# A nanobody against an EthD family reductase

Our starting design is a nanobody that rests mainly on its CDR3 loop, laid across helices and a strand of an EthD family reductase from Pseudonocardia. Every structure and binding effect here is a model prediction, and none is an experimental result.

The target sequence: MYLLTATYAHPDDPERFLAHFRDVHSPIVRRFPGLRHLSWSRCETADGTPPPDHLIARVGFADRESALAALASPAGKEAVDDLALFAGAGVRIDLGEEVVEL

The starting nanobody: QVQLVESGGGLVQAGGSLRLSCAASGRTNSVAIMGWFRQAPGKEREIVGAIRLKKGTKYYADSVRGRVTISRDYAQNTVYLQMNSLKPEDTAVYYCAAIFFETSDDLPDPELYAYWGQGTQVTVSS

Folding the sequences together gives this model.
């Protein structure tokens, strides 16, 4: 599976961030053509100190071509535009093949 | 949404210099990376360089390394492409483009750019 991994920096208002991400952003991503997987997790540290990042989302596709086509699609453009409304602290997107070892 | 407008193109003699501007308007706070691209007639669009807006880090394509400089206006969301020692092969339409997220790529693929300007023509006479 090919992943778009989005890592979000800490927002000024974490509750507003999560509400928007869950109720607005995630539904847009669910309309991506070729979507095979969507998951996200709130970041933590083992010792309870603040993590360097706030939230990581994983968006899965069959291959690199499918992932890039989804970003270029109307839903993909809508998702990128939506980042301005809740992810003002920043987001990094990394692309890569998921190698399953188990 | 973001709008990008290029300016500063024109006709210049070989060996000359030209400064292109890319003015961004709209929701510019979310722009993470600005890229400069060019497309000559009959050729594919190619990257010229990119700048990461928060850190100011700049990257250049090998074909123009040492001849171009990217800078930004501290007051506004304007990015510049200073081109020196221009050659006829630099003749192209130049575009700026924006990515709304960070990526580890030094020179991100065009497919990652969500917003593009209309382009400005640069013509270098021999």
């Amino acid at each position: 599976m090919y992943l778009l991994t989005a890592t979000y920096a800490h927002p000024d208002d974490p509750e507003r961030f999560l509400a928007h991400f869950r109720d607005v952003h995630s539904p847009i991503v669910r309309r991506f053509p070729g979507l095979r997987h969507l998951s996200w997790s709130r970041c933590e540290t083992a010792d309870g100190t603040p993590p360097p990042d706030h939230l990581i989302a994983r968006v899965g596709f069959a291959d690199r071509e499918s992932a890039l086509a989804a970003l270029a699609s109307p839903a993909g453009k809508e998702a990128v535009d939506d980042l301005a409304l809740f992810a003002g602290a920043g987001v990094r997107i990394d692309l890569g093949e998921e190698v399953v070892e188990l | 949404q973001v709008q990008l407008v290029e300016s500063g193109g024109g006709l210049v003699q070989a060996g000359g210099s030209l400064r292109l501007s890319c003015a961004a308007s709209g929701r510019t706070n979310s722009v993470a990376i600005m890229g400069w691209f060019r497309q000559a007639p009959g050729k594919e669009r190619e990257i010229v360089g990119a700048i990461r807006l928060k850190k100011g880090t700049k990257y250049y394509a090998d074909s123009v390394r040492g001849r171009v400089t990217i800078s930004r206006d501290y007051a506004q969301n304007t990015v510049y492409l200073q081109m020196n020692s221009l050659k006829p092969e630099d003749t192209a339409v130049y575009y700026c483009a924006a990515i709304f997220f960070e990526t580890s790529d030094d020179l991100p693929d065009p497919e990652l750019y969500a917003y593009w300007g209309q382009g400005t023509q640069v013509t270098v006479s021999s």

Numbering runs sequentially along each chain, without an antibody numbering scheme.

Let's see how it sits. Binder E102 pairs backbone to backbone with the target strand at V91 and I93 and lies against R92, while F101 packs on V91 and I93. On the target's helices, binder F100 and A114 meet V80, Y115 hydrogen-bonds to D81, and D109 forms a salt bridge with R64. From CDR1, R27 and S30 rest on target A84.

Mutations are always in the binder, and we compare each mutant with the parent sequence, the best design up to that point.

## CDR3 along the helices

We begin with L112S, which is far less likely to bind, by the model. The leucine only grazes target L68 and L71, yet with serine there is no reliable pose. Perhaps the leucine supports the loop's shape or shields this greasy patch, jobs a small polar residue does poorly.

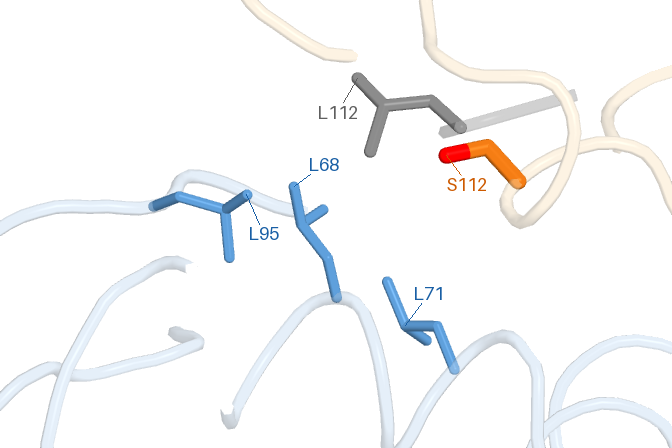
L112S beside target L68, L71 and L95, with the old side chain gray, the new one orange and target residues blue, as in all the close-ups. Dashes in these pictures mark polar contacts in a single prediction; some don't hold up in repeat predictions, and the text doesn't count them.

With A114S, the modelled interface improves. Alanine packs against target V80, whereas serine just brushes V80 and K77. A hydroxyl may suit a spot next to a lysine, though such light contacts don't really explain the gain. This becomes the parent sequence.

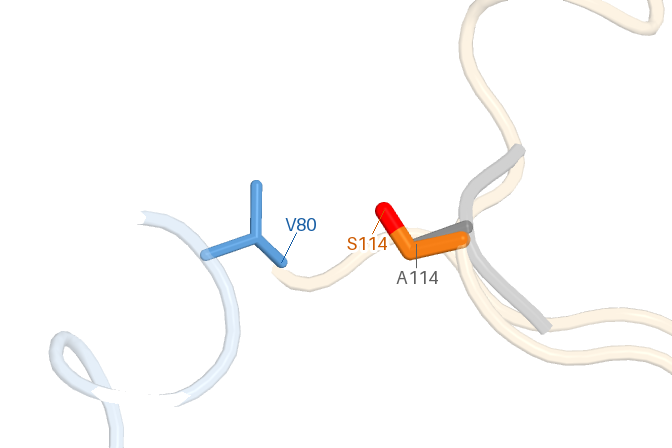
A114S next to target V80.

D109L+Y115G is strongly disfavored by the calculation. D109 gives up its salt bridge to target R64, Y115 its hydrogen bond to D81 and its packing on K77 and D81, and neither replacement holds a contact. The pose shifts, with binder F100 moving from target V80 to A84. Two polar anchors go at once, so we can't divide the blame.

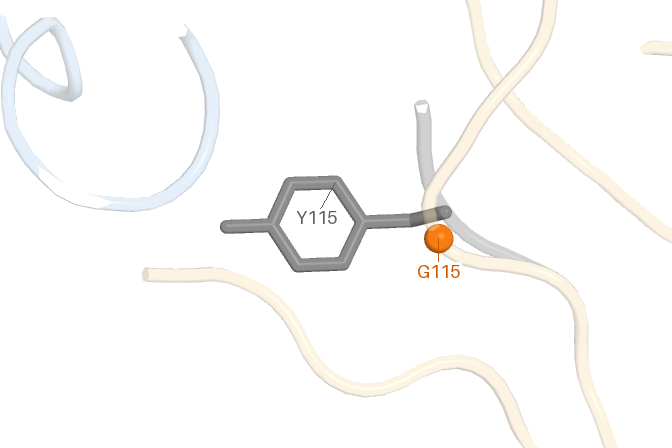
Y115G, with the old binder laid onto the new pose and no target residue near enough to draw.

Now take Y115K alone: the modelled interface deteriorates. You might expect lysine to pair with target D81, but it finds no lasting partner, and binder S30 also leaves target A84. Tyrosine probably fits because it offers both a ring to pack and a hydroxyl to bond. We keep it.

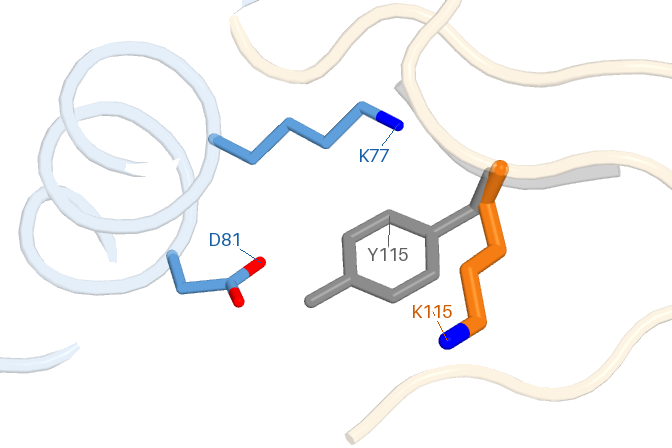
Y115K near target K77 and D81.

## The hydrophobic patch around V80

F100L+D106H is more likely to bind, by the model. Leucine packs on target V80 as phenylalanine did, and position 106 has no steady contact before or after. The neighbors adjust: binder F101 trades target V91 for V80, S104 gains a hydrogen bond to target D94, and S30 leaves A84. The smaller leucine may let the loop settle differently, but we can't credit either mutation alone. Both join the parent sequence.

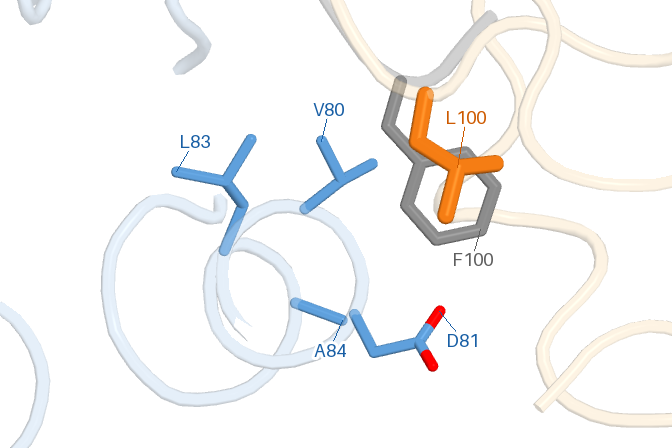
F100L among target V80, D81, L83 and A84.

Under F101M+E111V, the modelled interface deteriorates sharply. Methionine retains target V80 and I93 and adds L83 and V91, while position 111 moves from target L68 to L71 and A72. But the pose shifts, breaking the bridge from binder D109 to R64 and the hold of Y115 on K77 and D81. The new hydrophobic contacts apparently don't pay for those losses.

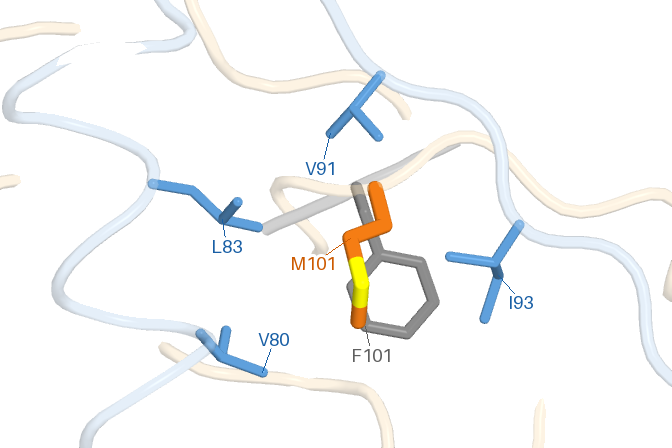
F101M with target V80, L83, V91 and I93.

The calculation heavily disfavors L100W+S104H. In the parent sequence, L100 sits on target V80 and S104 bonds to D94; the mutant can't be placed with confidence. Both replacements are bulkier, so crowding is plausible, though we have no pose to confirm it.

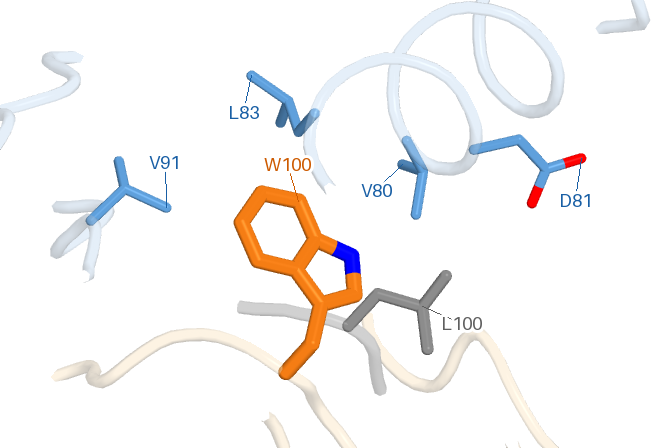
L100W near target V80, D81, L83 and V91.

## CDR3 from R64 to V80

P108E+D109E is favored by the calculation. Position 108 stays out of steady contact. At 109, glutamate keeps the salt bridge to target R64 and also packs on L68, presumably thanks to its extra methylene. Replacing the proline could matter too, by changing the loop's flexibility. We carry both forward.

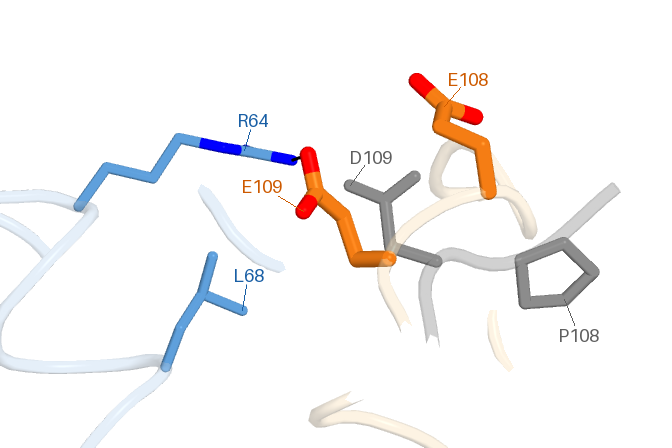
D109E and P108E with target R64 and L68.

L100W, on its own in this new parent sequence, is less likely to bind, by the model. Tryptophan leaves target V80 for L83, A84 and V91. Other contacts appear, but binder F101 also loses V80, and Y115 no longer packs on D81. The big ring seems to pull the packing away from V80, so leucine stays.

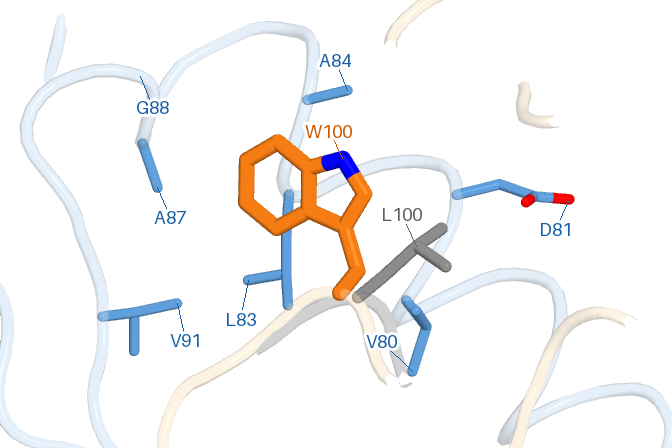
L100W amid target V80, D81, L83, A84, A87, G88 and V91.

D105A leaves the modelled interface about as good as before. In the parent sequence, D105 also forms a salt bridge with target R64; alanine drops that and packs on L95. The bridge may be dispensable because binder E109 already pairs with the same arginine. With no gain, the mutation isn't kept.

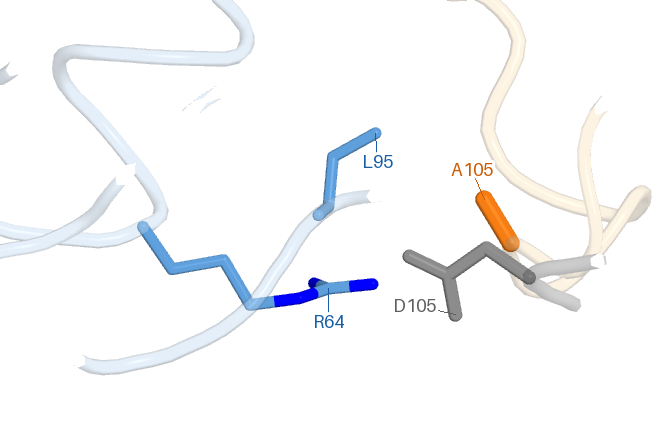
D105A beside target R64 and L95.

## The strand edge

R52G+E102D+T103V is about as likely to bind as the parent sequence, by the model. Position 52, in CDR2, has no stable contact either way. D102 preserves the pairing with target V91 and I93 and the packing on R92, as you'd expect when the bonds come from the backbone. Valine lacks the hydroxyl with which T103 bonds to the backbone of target I93, and only skims I93 and L95; the bond from binder S104 to D94 also goes. The parent sequence stands.

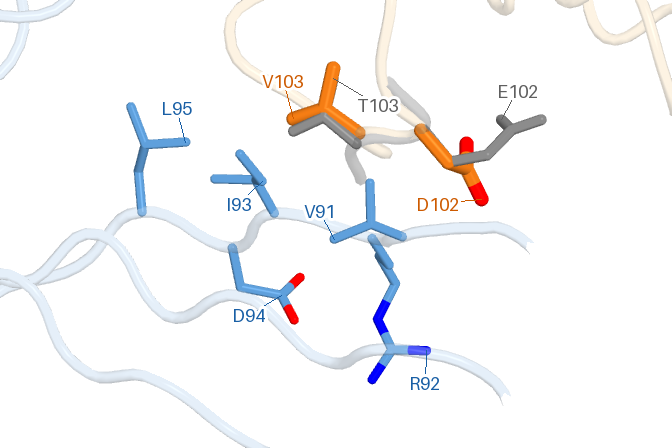
E102D and T103V along target V91, R92, I93, D94 and L95.

The calculation is essentially indifferent to D105N, and we leave it behind. The neutral amide loses the salt bridge to target R64 and picks up nothing steady. Together with the alanine result, this suggests position 105 doesn't need its charge.

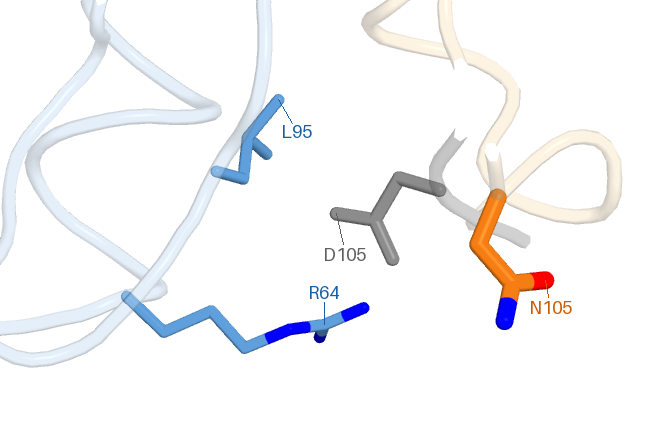
D105N near target R64 and L95.

F101L+D105R is much less likely to bind, by the model. It replaces the ring that packs on target V80 and I93 and reverses a charge facing R64, and no dependable pose emerges. Either poorer packing or repulsion between arginines could be responsible.

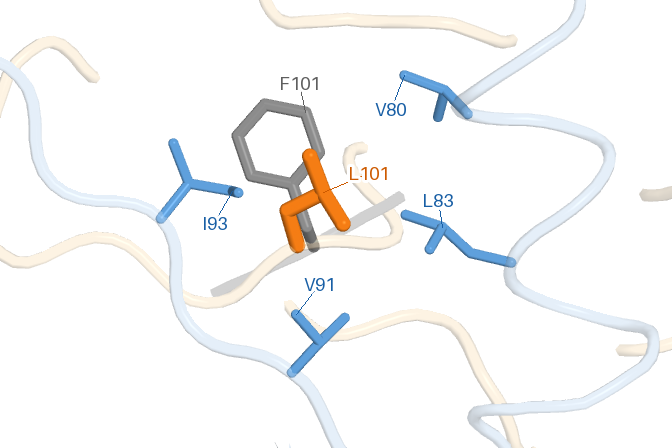
F101L, from F101L+D105R, with target V80, L83, V91 and I93.

## CDR1 and the flanks of CDR3

For R27I+F101L, the modelled interface deteriorates severely, again without a trustworthy pose. R27 makes only glancing contact with target A84 and L85, while F101 spans helix and strand at V80 and I93. Suspicion falls on F101L, which this mutant shares with the previous one, although we never see it alone.

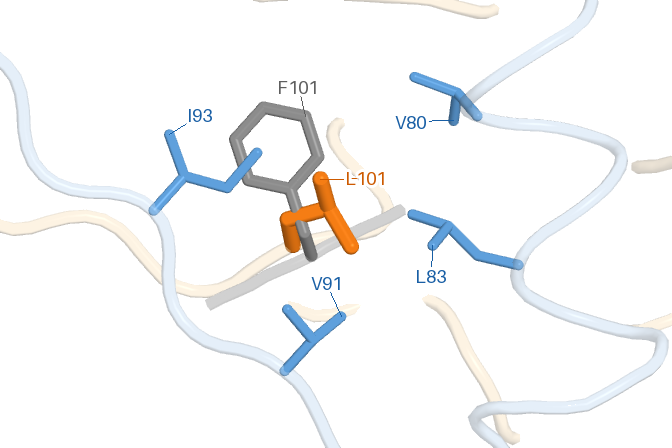
F101L, from R27I+F101L, among target V80, L83, V91 and I93.

R27M+L100F is disfavored by the calculation. Methionine sits more firmly on target A84 than arginine does, phenylalanine keeps V80, and binder S114 now packs on V80 too. These contacts don't account for the decline. It fits a preference for leucine at 100, but R27M could contribute.

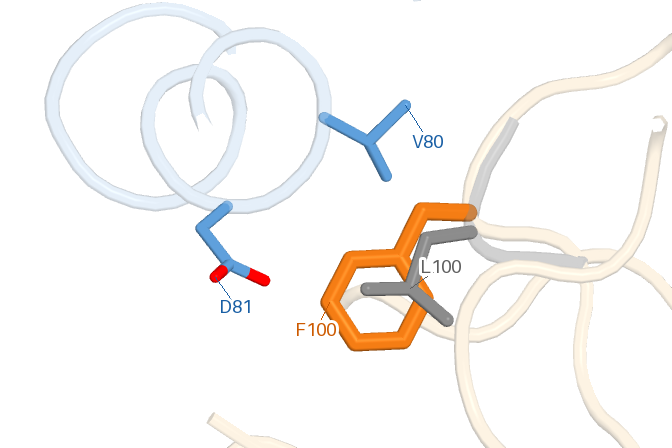
L100F beside target V80 and D81.

With E102D+E111Q, the modelled interface holds roughly level. D102 again keeps the strand pairing, Q111 packs on target L68 and A72 just as glutamate does, and binder L112 settles on L68. Position 111 seems to depend more on shape than on charge. Neither mutation is retained.

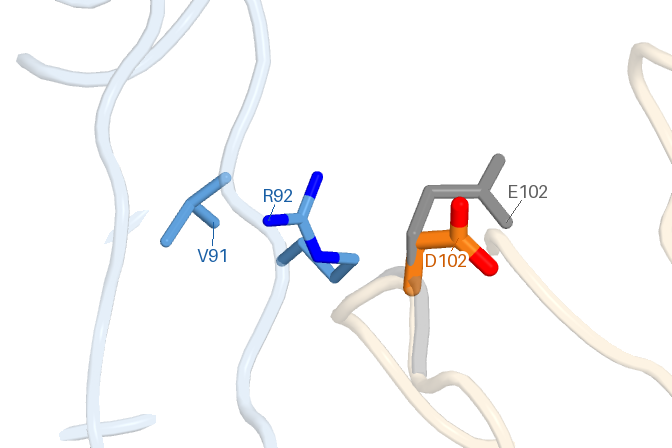
E102D against target V91 and R92.

A32Y+T103V+S114T is more likely to bind, by the model. Where A32 has no steady contact, tyrosine reaches from CDR1 to hydrogen-bond with the backbone of target V91. Threonine's added methyl plausibly turns the light touch at 114 into packing on K77 and V80, and binder R27 packs on A84. V103 again gives up the bond to target I93 and only skims I93 and L95, and S104 loses D94. Since T103V also appears in a neutral mutant, Y32 and T114 are the likelier contributors, though neither is isolated. All three are kept.

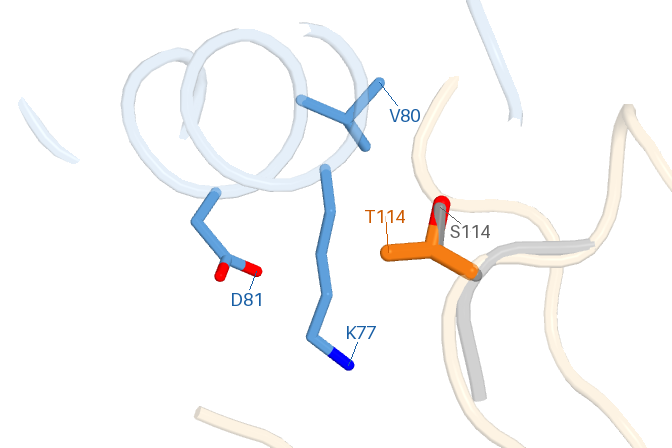
S114T with target K77, V80 and D81.

## What this target wants

That mutant is our best design overall. Relative to the start it carries A32Y+F100L+T103V+D106H+P108E+D109E+A114T, and it is far more likely to bind, by the model, with a confidently predicted interface. Here binder H106 also hydrogen-bonds to target R64 and packs on L95.

The final sequence: QVQLVESGGGLVQAGGSLRLSCAASGRTNSVYIMGWFRQAPGKEREIVGAIRLKKGTKYYADSVRGRVTISRDYAQNTVYLQMNSLKPEDTAVYYCAAILFEVSDHLEEPELYTYWGQGTQVTVSS

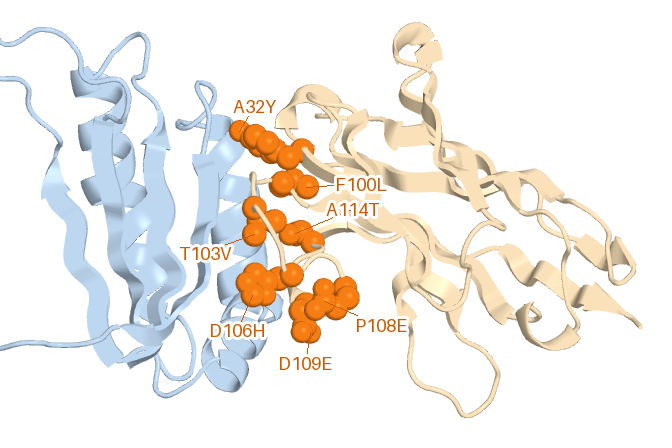
The final complex, target pale blue and binder pale orange, with side chains that differ from the start as orange spheres.

The predictions favor a hydrophobic center on target V80 and I93, with leucine at binder position 100 and phenylalanine at 101. Beside it, they favor backbone pairing from 102 to the target strand, where glutamate and aspartate both serve, and a tyrosine at 32 reaching the backbone of V91.

On the helices, they favor glutamate at binder 109 for target R64 and L68, glutamate or glutamine at 111 over L68 and A72, and leucine at 112. They also favor a small hydroxyl-bearing residue at 114 against K77 and V80, and tyrosine at 115 for D81. The charge at 105 appears optional.

As single mutations, tryptophan at 100, serine at 112 and lysine at 115 are the ones to avoid, and every combination that replaces F101 is strongly disfavored. Above all, the predictions favor keeping the anchors on target R64 and D81 over adding hydrophobic contacts that displace them.